# Nanobody design review: a bacterial phosphoribosyltransferase domain-containing protein

The surface covered on this bacterial phosphoribosyltransferase domain-containing protein had three parts: a short helix with exposed methionine, leucine and valine side chains, a loop presenting a histidine and a leucine, and a helical flank of mixed charge. The binder was a nanobody (VHH) of 121 residues. Nothing was assayed, and all structures and binding effects here are a model's predictions.

Target sequence: MVFKDRTAAGQLLAAQLAAYANRKDVIVLALPRGGVPVAFEVARKINAPLDVFLVRKLGVPGHEELAMGAIASGGVQVLNEAVVQMLGLSQKVIERVATQEQQELNRRERLYRDDRPFPVLHERTVILVDDGLATGTTMRAAIVALRQQQPARLLVAVPVSSPEAYQEMQKLVDEIVCPQTPDPFYSVGLWYQDFPQVSDEEVCNLLKRATNNNQHSTVSN

Starting nanobody: EVQLVESGGGLVQPGGSLRLSCAASGRTDSIVLMGWFRQAPGKGRELVASIFLDGSSTYYPDSVEGRFTISRDNAKRMVYLQMNSLRAEDTAVYYCAALDPERPFLPQIYWGQGTQVTVSS

Predicted starting complex, target first:
């Protein structure tokens, strides 16, 4: 099956998450930018808050194709100790790179969430969403970082995945929800008829709309 | 997938020399960094040498600097560890490692099965 666009894929994905609807402990986190339109449809359907989860690599100076680790929303840092050892990276170098990447992460978070704090994830059910998984590299980094914030339950939800990434996610999270695992896979974009780049403006607009939807949806309680 | 096979381990007297080899096979085009780690009984795994396959740099911890030399032959997909002036403390299982940056946030490390080096009289 080829999805029309991210909105259609998100609506189909959301139907498979109905068991999580109207739960106060559930939060939907999107990997920007492509995951946001998908996650918006999920969050809207199950009546859950929506936010972004940013992950940035900690690149090795002089060898930018390598990462010594990652940082993520919520003040989390993850290091690849084997890489740190193989390169003889000092604590001073690690701290300098982490500080630089934290400044850029903060700038992007302010762009997307203004002055709203990153939500508390402790004891929550987190649904982590992207528009698809090719290698699953960014999603794996997000999972490792998110585990440090001690959610009660962590799900991955994507409309389409390679079979290899799907099997890996099954081992890393409490549940994966993925309508399609085509073989051969090739790329995420092949499974969408319309797959335009998602702009920062669209991300911001969807996040604002998700906030308004939650306010209307929770009035009756 | 990347497969790493070590060879060249064995028994050697103190002060002697040994040369380890690591053959890489499979999807090796994206590997940029390889190295050797060792693990002595009851101890953790520690790095002894690393090399960028583009030839830009090598790294050695103090414990082996001046005694061990890492080298590469990219055409043969081989990395070597020349170990000179061996000491009893160098007795360990030696593992080849390779770093694949196609996963830039959390790069995949491939490990070999290990080869035993024993330094004793």
């Amino acid at each position: 099956m080829v999805f029309k666009d991210r909105t259609a894929a998100g609506q189909l994905l959301a139907a498979q998450l109905a068991a999580y609807a109207n739960r106060k402990d559930v939060i939907v986190l999107a990997l920007p930018r492509g995951g946001v339109p998908v996650a918006f449809e999920v969050a809207r359907k199950i009546n859950a808050p929506l936010d972004v989860f940013l992950v940035r690599k900690l690149g090795v100076p002089g060898h930018e194709e390598l990462a010594m680790g990652a940082i993520a929303s919520g003040g989390v840092q993850v290091l690849n100790e084997a890489v740190v050892q193989m390169l003889g990276l000092s604590q001073k170098v690690i701290e300098r790179v982490a500080t630089q990447e934290q400044q850029e992460l903060n700038r992007r978070e302010r762009l997307y969430r203004d002055d709203r704090p990153f939500p508390v994830l402790h004891e929550r059910t987190v649904i982590l969403v992207d528009d698809g998984l090719a290698t699953g590299t960014t999603m794996r980094a997000a999972i490792v970082a998110l585990r440090q914030q001690q959610p009660a339950r962590l799900l991955v939800a994507v409309p389409v995945s390679s079979p290899e990434a799907y099997q890996e996610m099954q081992k890393l999270v409490d549940e994966i929800v993925c309508p399609q695992t085509p073989d051969p896979f090739y790329s995420v974009g092949l499974w969408y008829q319309d797959f335009p780049q998602v702009s920062d403006e669209e991300v911001c607009n969807l996040l604002k709309r998700a906030t308004n939807n939650n306010q209307h949806s929770t009035v009756s309680n | 997938e990347v497969q790493l096979v070590e060879s060249g381990g064995g028994l050697v007297q103190p002060g002697g020399s040994l040369r380890l080899s690591c053959a890489a096979s499979g999807r090796t085009d994206s590997i940029v960094l390889m190295g050797w780690f060792r693990q002595a009984p009851g101890k953790g795994r520690e790095l002894v040498a690393s090399i960028f396959l583009d030839g830009s740099s090598t790294y050695y911890p103090d414990s082996v600097e001046g005694r061990f030399t890492i080298s590469r032959d990219n055409a043969k997909r081989m990395v070597y560890l020349q170990m000179n002036s061996l000491r009893a403390e160098d007795t360990a299982v030696y593992y080849c490692a390779a770093l694949d940056p196609e996963r830039p946030f959390l790069p995949q490390i491939y490990w070999g099965q290990g080869t035993q080096v024993t330094v004793s009289s």

Residues are numbered sequentially along each chain, without an antibody numbering scheme. At the start, binder L33, F37, L47 and S50 surrounded target M86 on the short helix. Binder V32, F52, L99 and P101 met target L66 in the loop, and CDR3 extended to target R140 and E168 on the flank.

## The pocket around target M86

The first candidate carried G35->N in CDR1, and its predicted consequence was weakened binding. The glycine had only grazed target M86. With asparagine, the binder could not be placed reliably, so there were no new contacts to interpret. A polar amide may have been hard to accommodate near the nonpolar methionine.

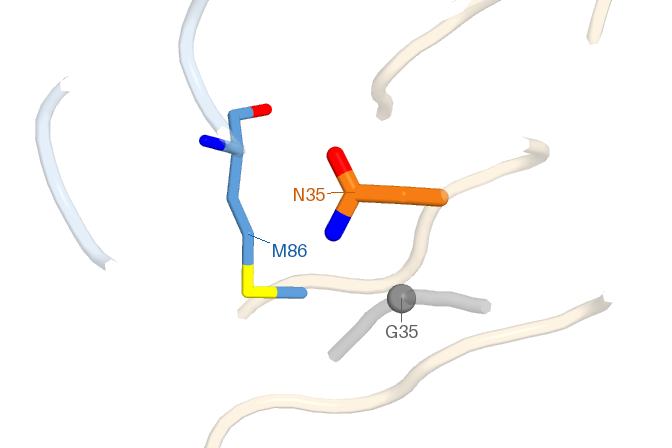
G35->N beside target M86, with the old side chain in gray, the new one in orange and the target in blue. Dashes in these pictures mark polar contacts in a single prediction; the text counts only contacts that most of the models share.

For the starting binder, G35->V was predicted to hinder binding. Valine rested against target M86, binder I109 also reached that methionine, and binder R45 gained a backbone hydrogen bond to target Q85. These added contacts did not explain the loss, although fitting a branched side chain in place of glycine may have strained the binder.

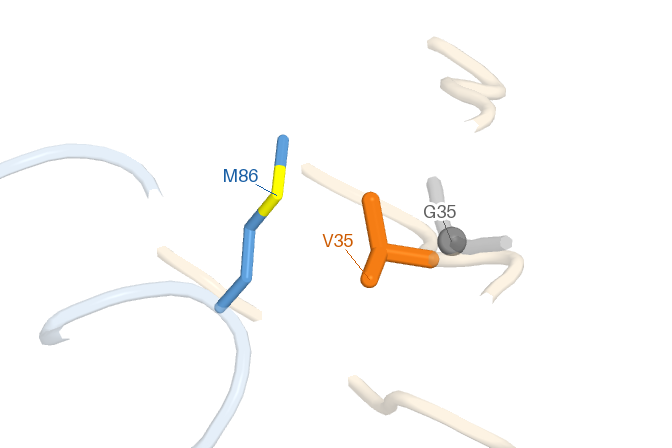
G35->V beside target M86.

Computed binding for A97->L, at the base of CDR3, was essentially unaltered. Leucine turned a marginal contact with target M86 into direct packing. The position apparently had room for a larger aliphatic group but gained little from it, and alanine was kept.

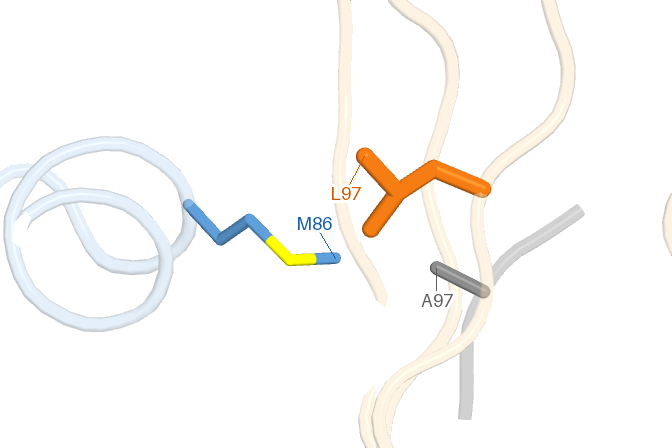
A97->L beside target M86.

The predicted consequence of G35->R was greatly weakened binding. Glycine's light contact with target M86 gave way to a complex with no dependable pose. Arginine is long and charged, a likely mismatch for a hydrophobic pocket. Since polar, nonpolar and charged replacements all lost ground, the simplest inference was that position 35 had little room for a side chain.

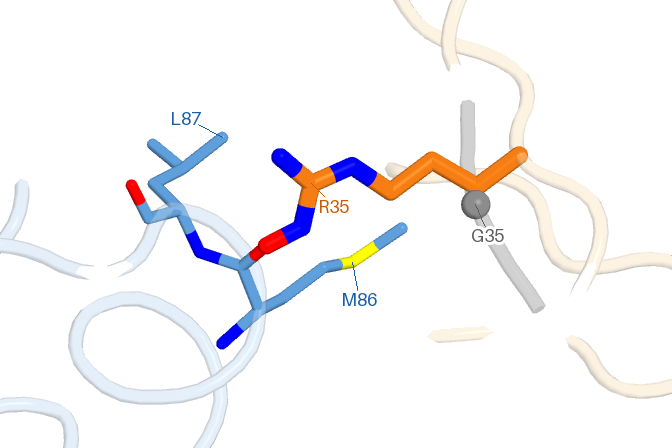
G35->R with target M86 and L87.

## The face spanning target L66 and L87

Still on the starting binder, L99->F with P104->Y was modelled as roughly binding-neutral. Phenylalanine lay against target L66 and V83 just as leucine had, consistent with one hydrophobic group standing in for another. Binder P104 had brushed target K57, E65, L66, A67 and T137, whereas tyrosine brushed only T137, which binder F105 now packed against. Neither substitution was carried forward.

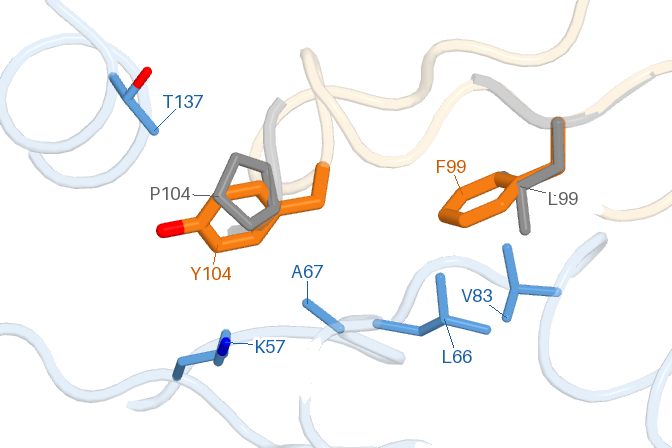
P104->Y and L99->F with target K57, L66, A67, V83 and T137, the old binder overlaid on the new pose.

For F52->T in CDR2, computed binding was about the same as at the start. The ring had covered target H63, L66 and L87, while threonine held no lasting contact. The pose shifted, bringing binder A97, L99 and L106 against target M86, L87 and T137, respectively, and taking binder F105 and L106 off target A141 and V144. The new packing may have offset the missing ring. F52 was retained.

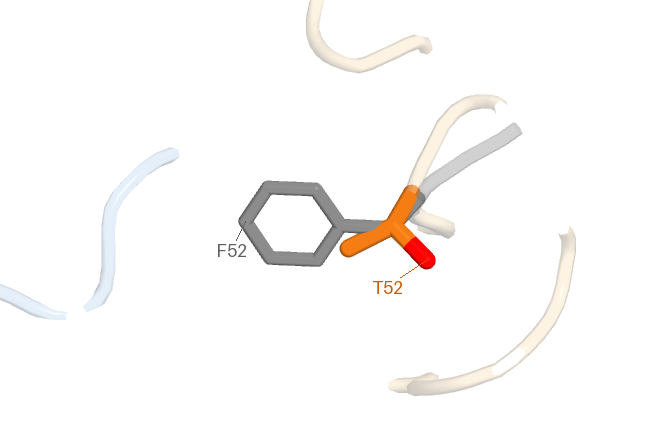
F52->T, the old binder overlaid on the new pose, with no target residue near enough to draw.

L33->Y in CDR1 had the predicted consequence of weakened binding. Leucine had sat against target M86 and L87, but the tyrosine candidate gave no trustworthy pose. A rigid ring with a polar tip may have been too bulky so close to the helix. The starting nanobody remained the best design so far.

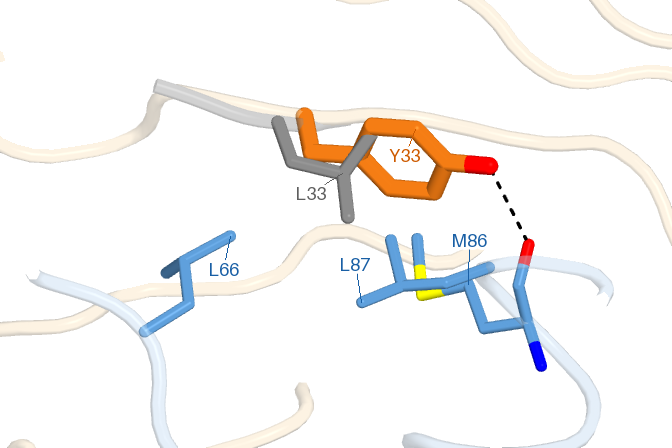
L33->Y with target L66, M86 and L87.

For this binder, L33->A together with S56->V was predicted to help binding. Alanine only skimmed target M86 and L87, where leucine had packed, and valine lost the serine's faint contact with target H63. The binder settled differently: its A97 packed against target M86, its L99 reached target A82, and its E102 formed a salt bridge with target R140. Binder F105 and L106 left target A141 and V144.

A smaller residue at position 33 may have let the helix seat more favorably, which would also fit the tyrosine result, but neither substitution was tested alone. Both were carried forward in the new best design so far.

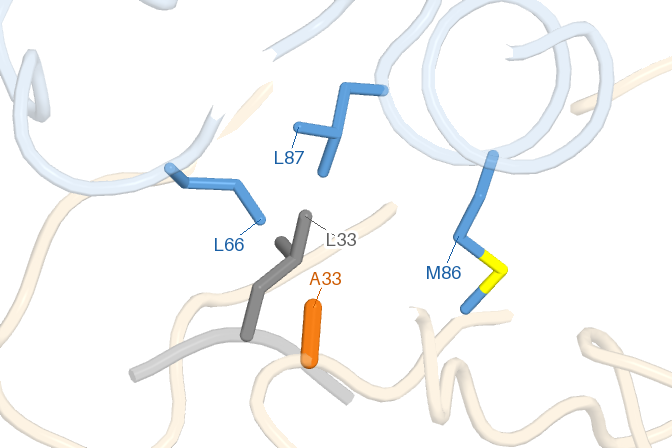
L33->A with target L66, M86 and L87.

## CDR3 between the helix and the charged flank

Adding D54->Y and A97->P to that design gave much weaker computed binding. Locally, little changed: binder position 54 still grazed target H63, and position 97 still met target M86. The pose moved, however, and binder F105 left target K171 for G69, A70 and A141. Binder L99 lost target A82, and the salt bridge from binder E102 to target R140 broke. Proline, which lacks a backbone NH, could have distorted the strand entering CDR3, though the tyrosine may also have contributed. Both were dropped.

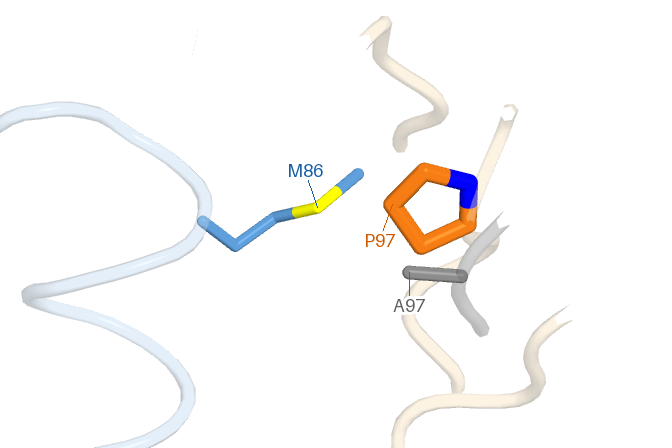
A97->P beside target M86.

The modelled consequence of A97->Y with P104->N was weakened binding. Tyrosine kept the packing against target M86 and added a hydrogen bond to its backbone. Binder position 104 moved from target E168 to T137, where asparagine packed and hydrogen-bonded. In the shifted pose, binder S50 lost its own bond to the target M86 backbone, binder F37 and L99 lost target Q85 and A82, and binder R103 approached the like-charged target R140. The new bonds seemed a poor trade for the established contacts, and the pair was not kept.

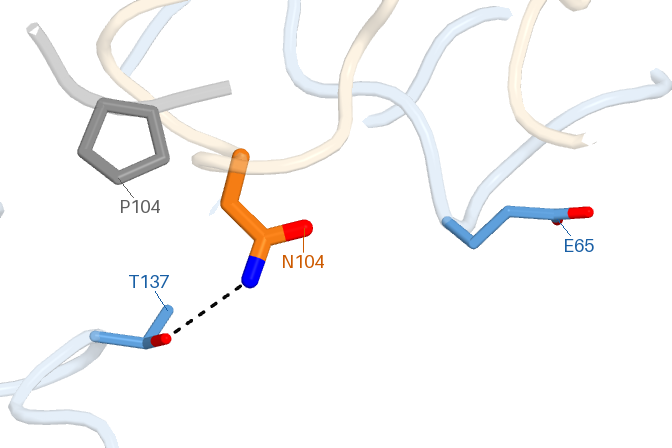
P104->N with target E65 and T137, the old binder overlaid on the new pose.

In the best design so far, M34->Y with E102->P was expected to hinder binding. Binder position 34 stayed at the fringe of target M86. Proline gave up the glutamate's salt bridge to target R140 for glancing contacts with target N80 and V83. The hydrogen bond from binder S50 to target M86 also went, as did the packing of binder P101 and F105 against target L66 and K171. The lost charge pair, a stiffer loop or disturbance from the tyrosine could each have mattered. Neither substitution was retained.

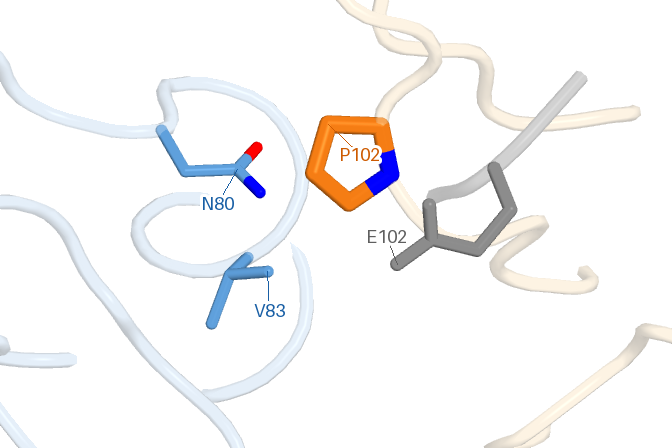
E102->P with target N80 and V83, the old binder overlaid on the new pose.

Computed binding for L99->F with F105->D was far weaker. Binder F99 held target V83 and M86 but lost A82. Aspartate found no stable partner, whereas binder F105 had lain against target K171, and the salt bridge from binder E102 to target R140 disappeared. Because L99->F had been tolerated in an earlier pair, F105->D was the likelier cause, though that comparison involved a different background. A ring can pack along lysine's hydrocarbon stem in a way that a short carboxylate cannot. The candidate was set aside.

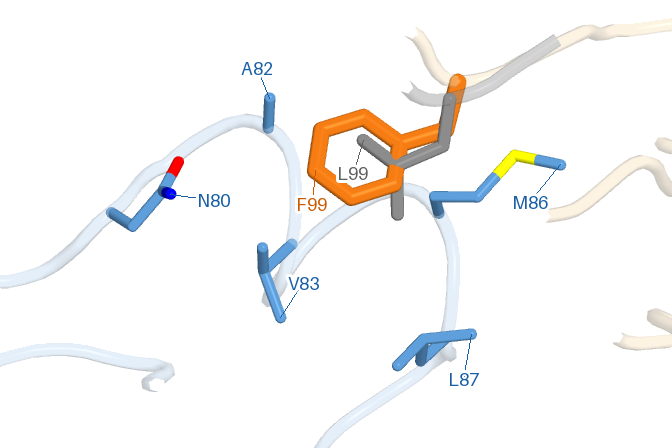
L99->F with target N80, A82, V83, M86 and L87.

## CDR3 contacts at target R140, E168 and N80

The predicted consequence of P104->R alone was strengthened binding. Proline had simply rested against target E168. Arginine formed a salt bridge with it and packed against target R140, despite their like charges. Binder E102 lost its bridge to target R140, and binder Q108 left target A82. Arginine's reach and charge plausibly outweighed these costs, with the nearby carboxylate easing the repulsion. This candidate became the best design so far.

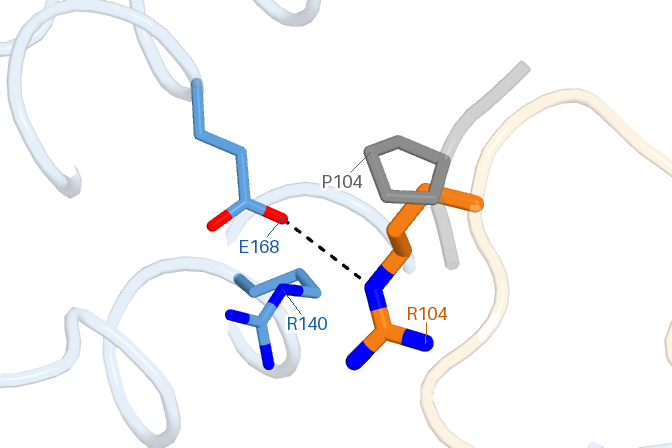
P104->R with target R140 and E168.

For that binder, R104->E with Q108->T was predicted to hinder binding severely. Glutamate lost the bridge to target E168, instead packing against target T137 and making a backbone hydrogen bond with target R140. The shorter threonine lost glutamine's hydrogen bond to target N80. Binder R103 took over the pairing with target E168, but binder F105 moved from target K171 and L172 to G69 and A70. A replacement salt bridge was apparently not enough, though the cost could not be divided between the substitutions. Both were discarded.

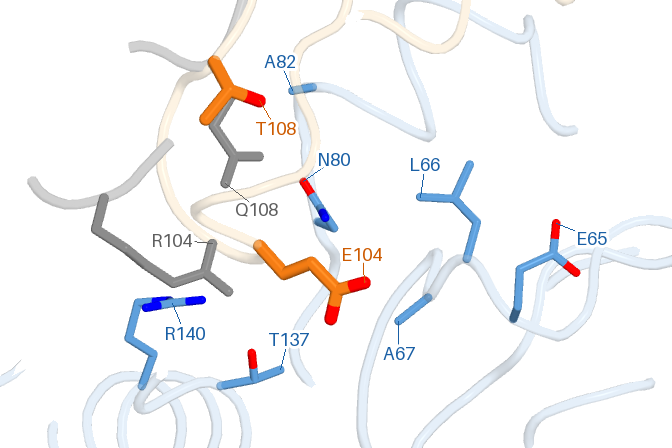
R104->E and Q108->T with target E65, L66, A67, N80, A82, T137 and R140, the old binder overlaid on the new pose.

For P107->A, computed binding was weaker than in the best design so far. The proline had no persistent target contact, while alanine lightly touched target N80, A82 and V83. Neighboring binder Q108, however, lost its hydrogen bond to target N80. Proline probably served to shape the loop and position that glutamine, and it was kept.

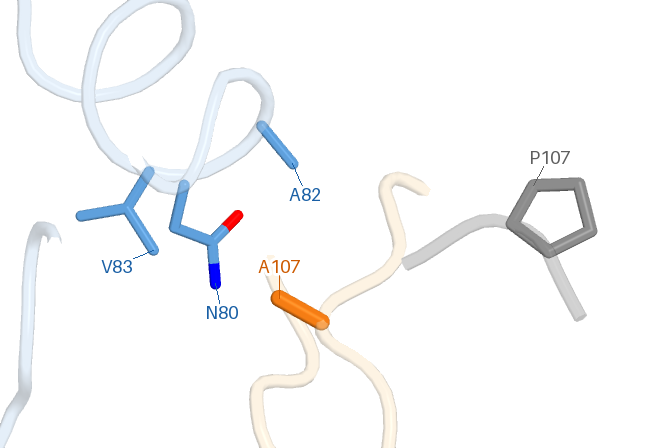
P107->A with target N80, A82 and V83.

## The interface as a whole

The best design overall carried L33->A, S56->V and P104->R. Its predicted binding was far better than that of the starting nanobody, with moderate confidence in the modelled interface.

Final nanobody: EVQLVESGGGLVQPGGSLRLSCAASGRTDSIVAMGWFRQAPGKGRELVASIFLDGVSTYYPDSVEGRFTISRDNAKRMVYLQMNSLRAEDTAVYYCAALDPERRFLPQIYWGQGTQVTVSS

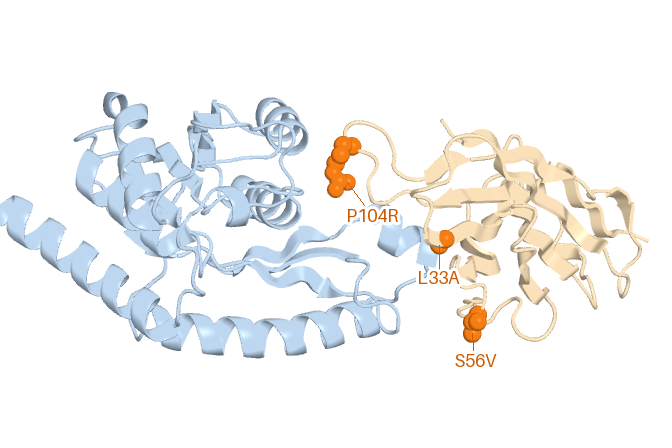
The whole final complex, with the target in pale blue, the binder in pale orange and side chains that differ from the start as orange spheres.

On the short helix, the predictions favored a hydrophobic cradle that was not overfilled. Binder F37, A97, L99 and I109 together covered target A82, V83, Q85 and M86, and binder S50 hydrogen-bonded to the M86 backbone. Small residues were favored alongside them: glycine at binder position 35 and alanine at 33, the latter tested only with V56. At the loop, binder V32, F52 and P101 covered target L66, while the polar binder residues D54 and S57 hydrogen-bonded to target H63. The F52 ring had appeared replaceable in the starting design.

Along CDR3, the predictions favored a long cation at binder position 104 for target E168, an aromatic ring at 105 against target K171 and L172, and proline at 107 beside a glutamine at 108 that reached target N80. They disfavored larger residues at binder position 35, tyrosine at 33 and alanine at 107. On the less certain evidence of paired substitutions, they also disfavored proline or tyrosine at 97, proline at 102, and acidic residues at 104 or 105. Added contact with target M86 was not in itself enough to improve predicted binding.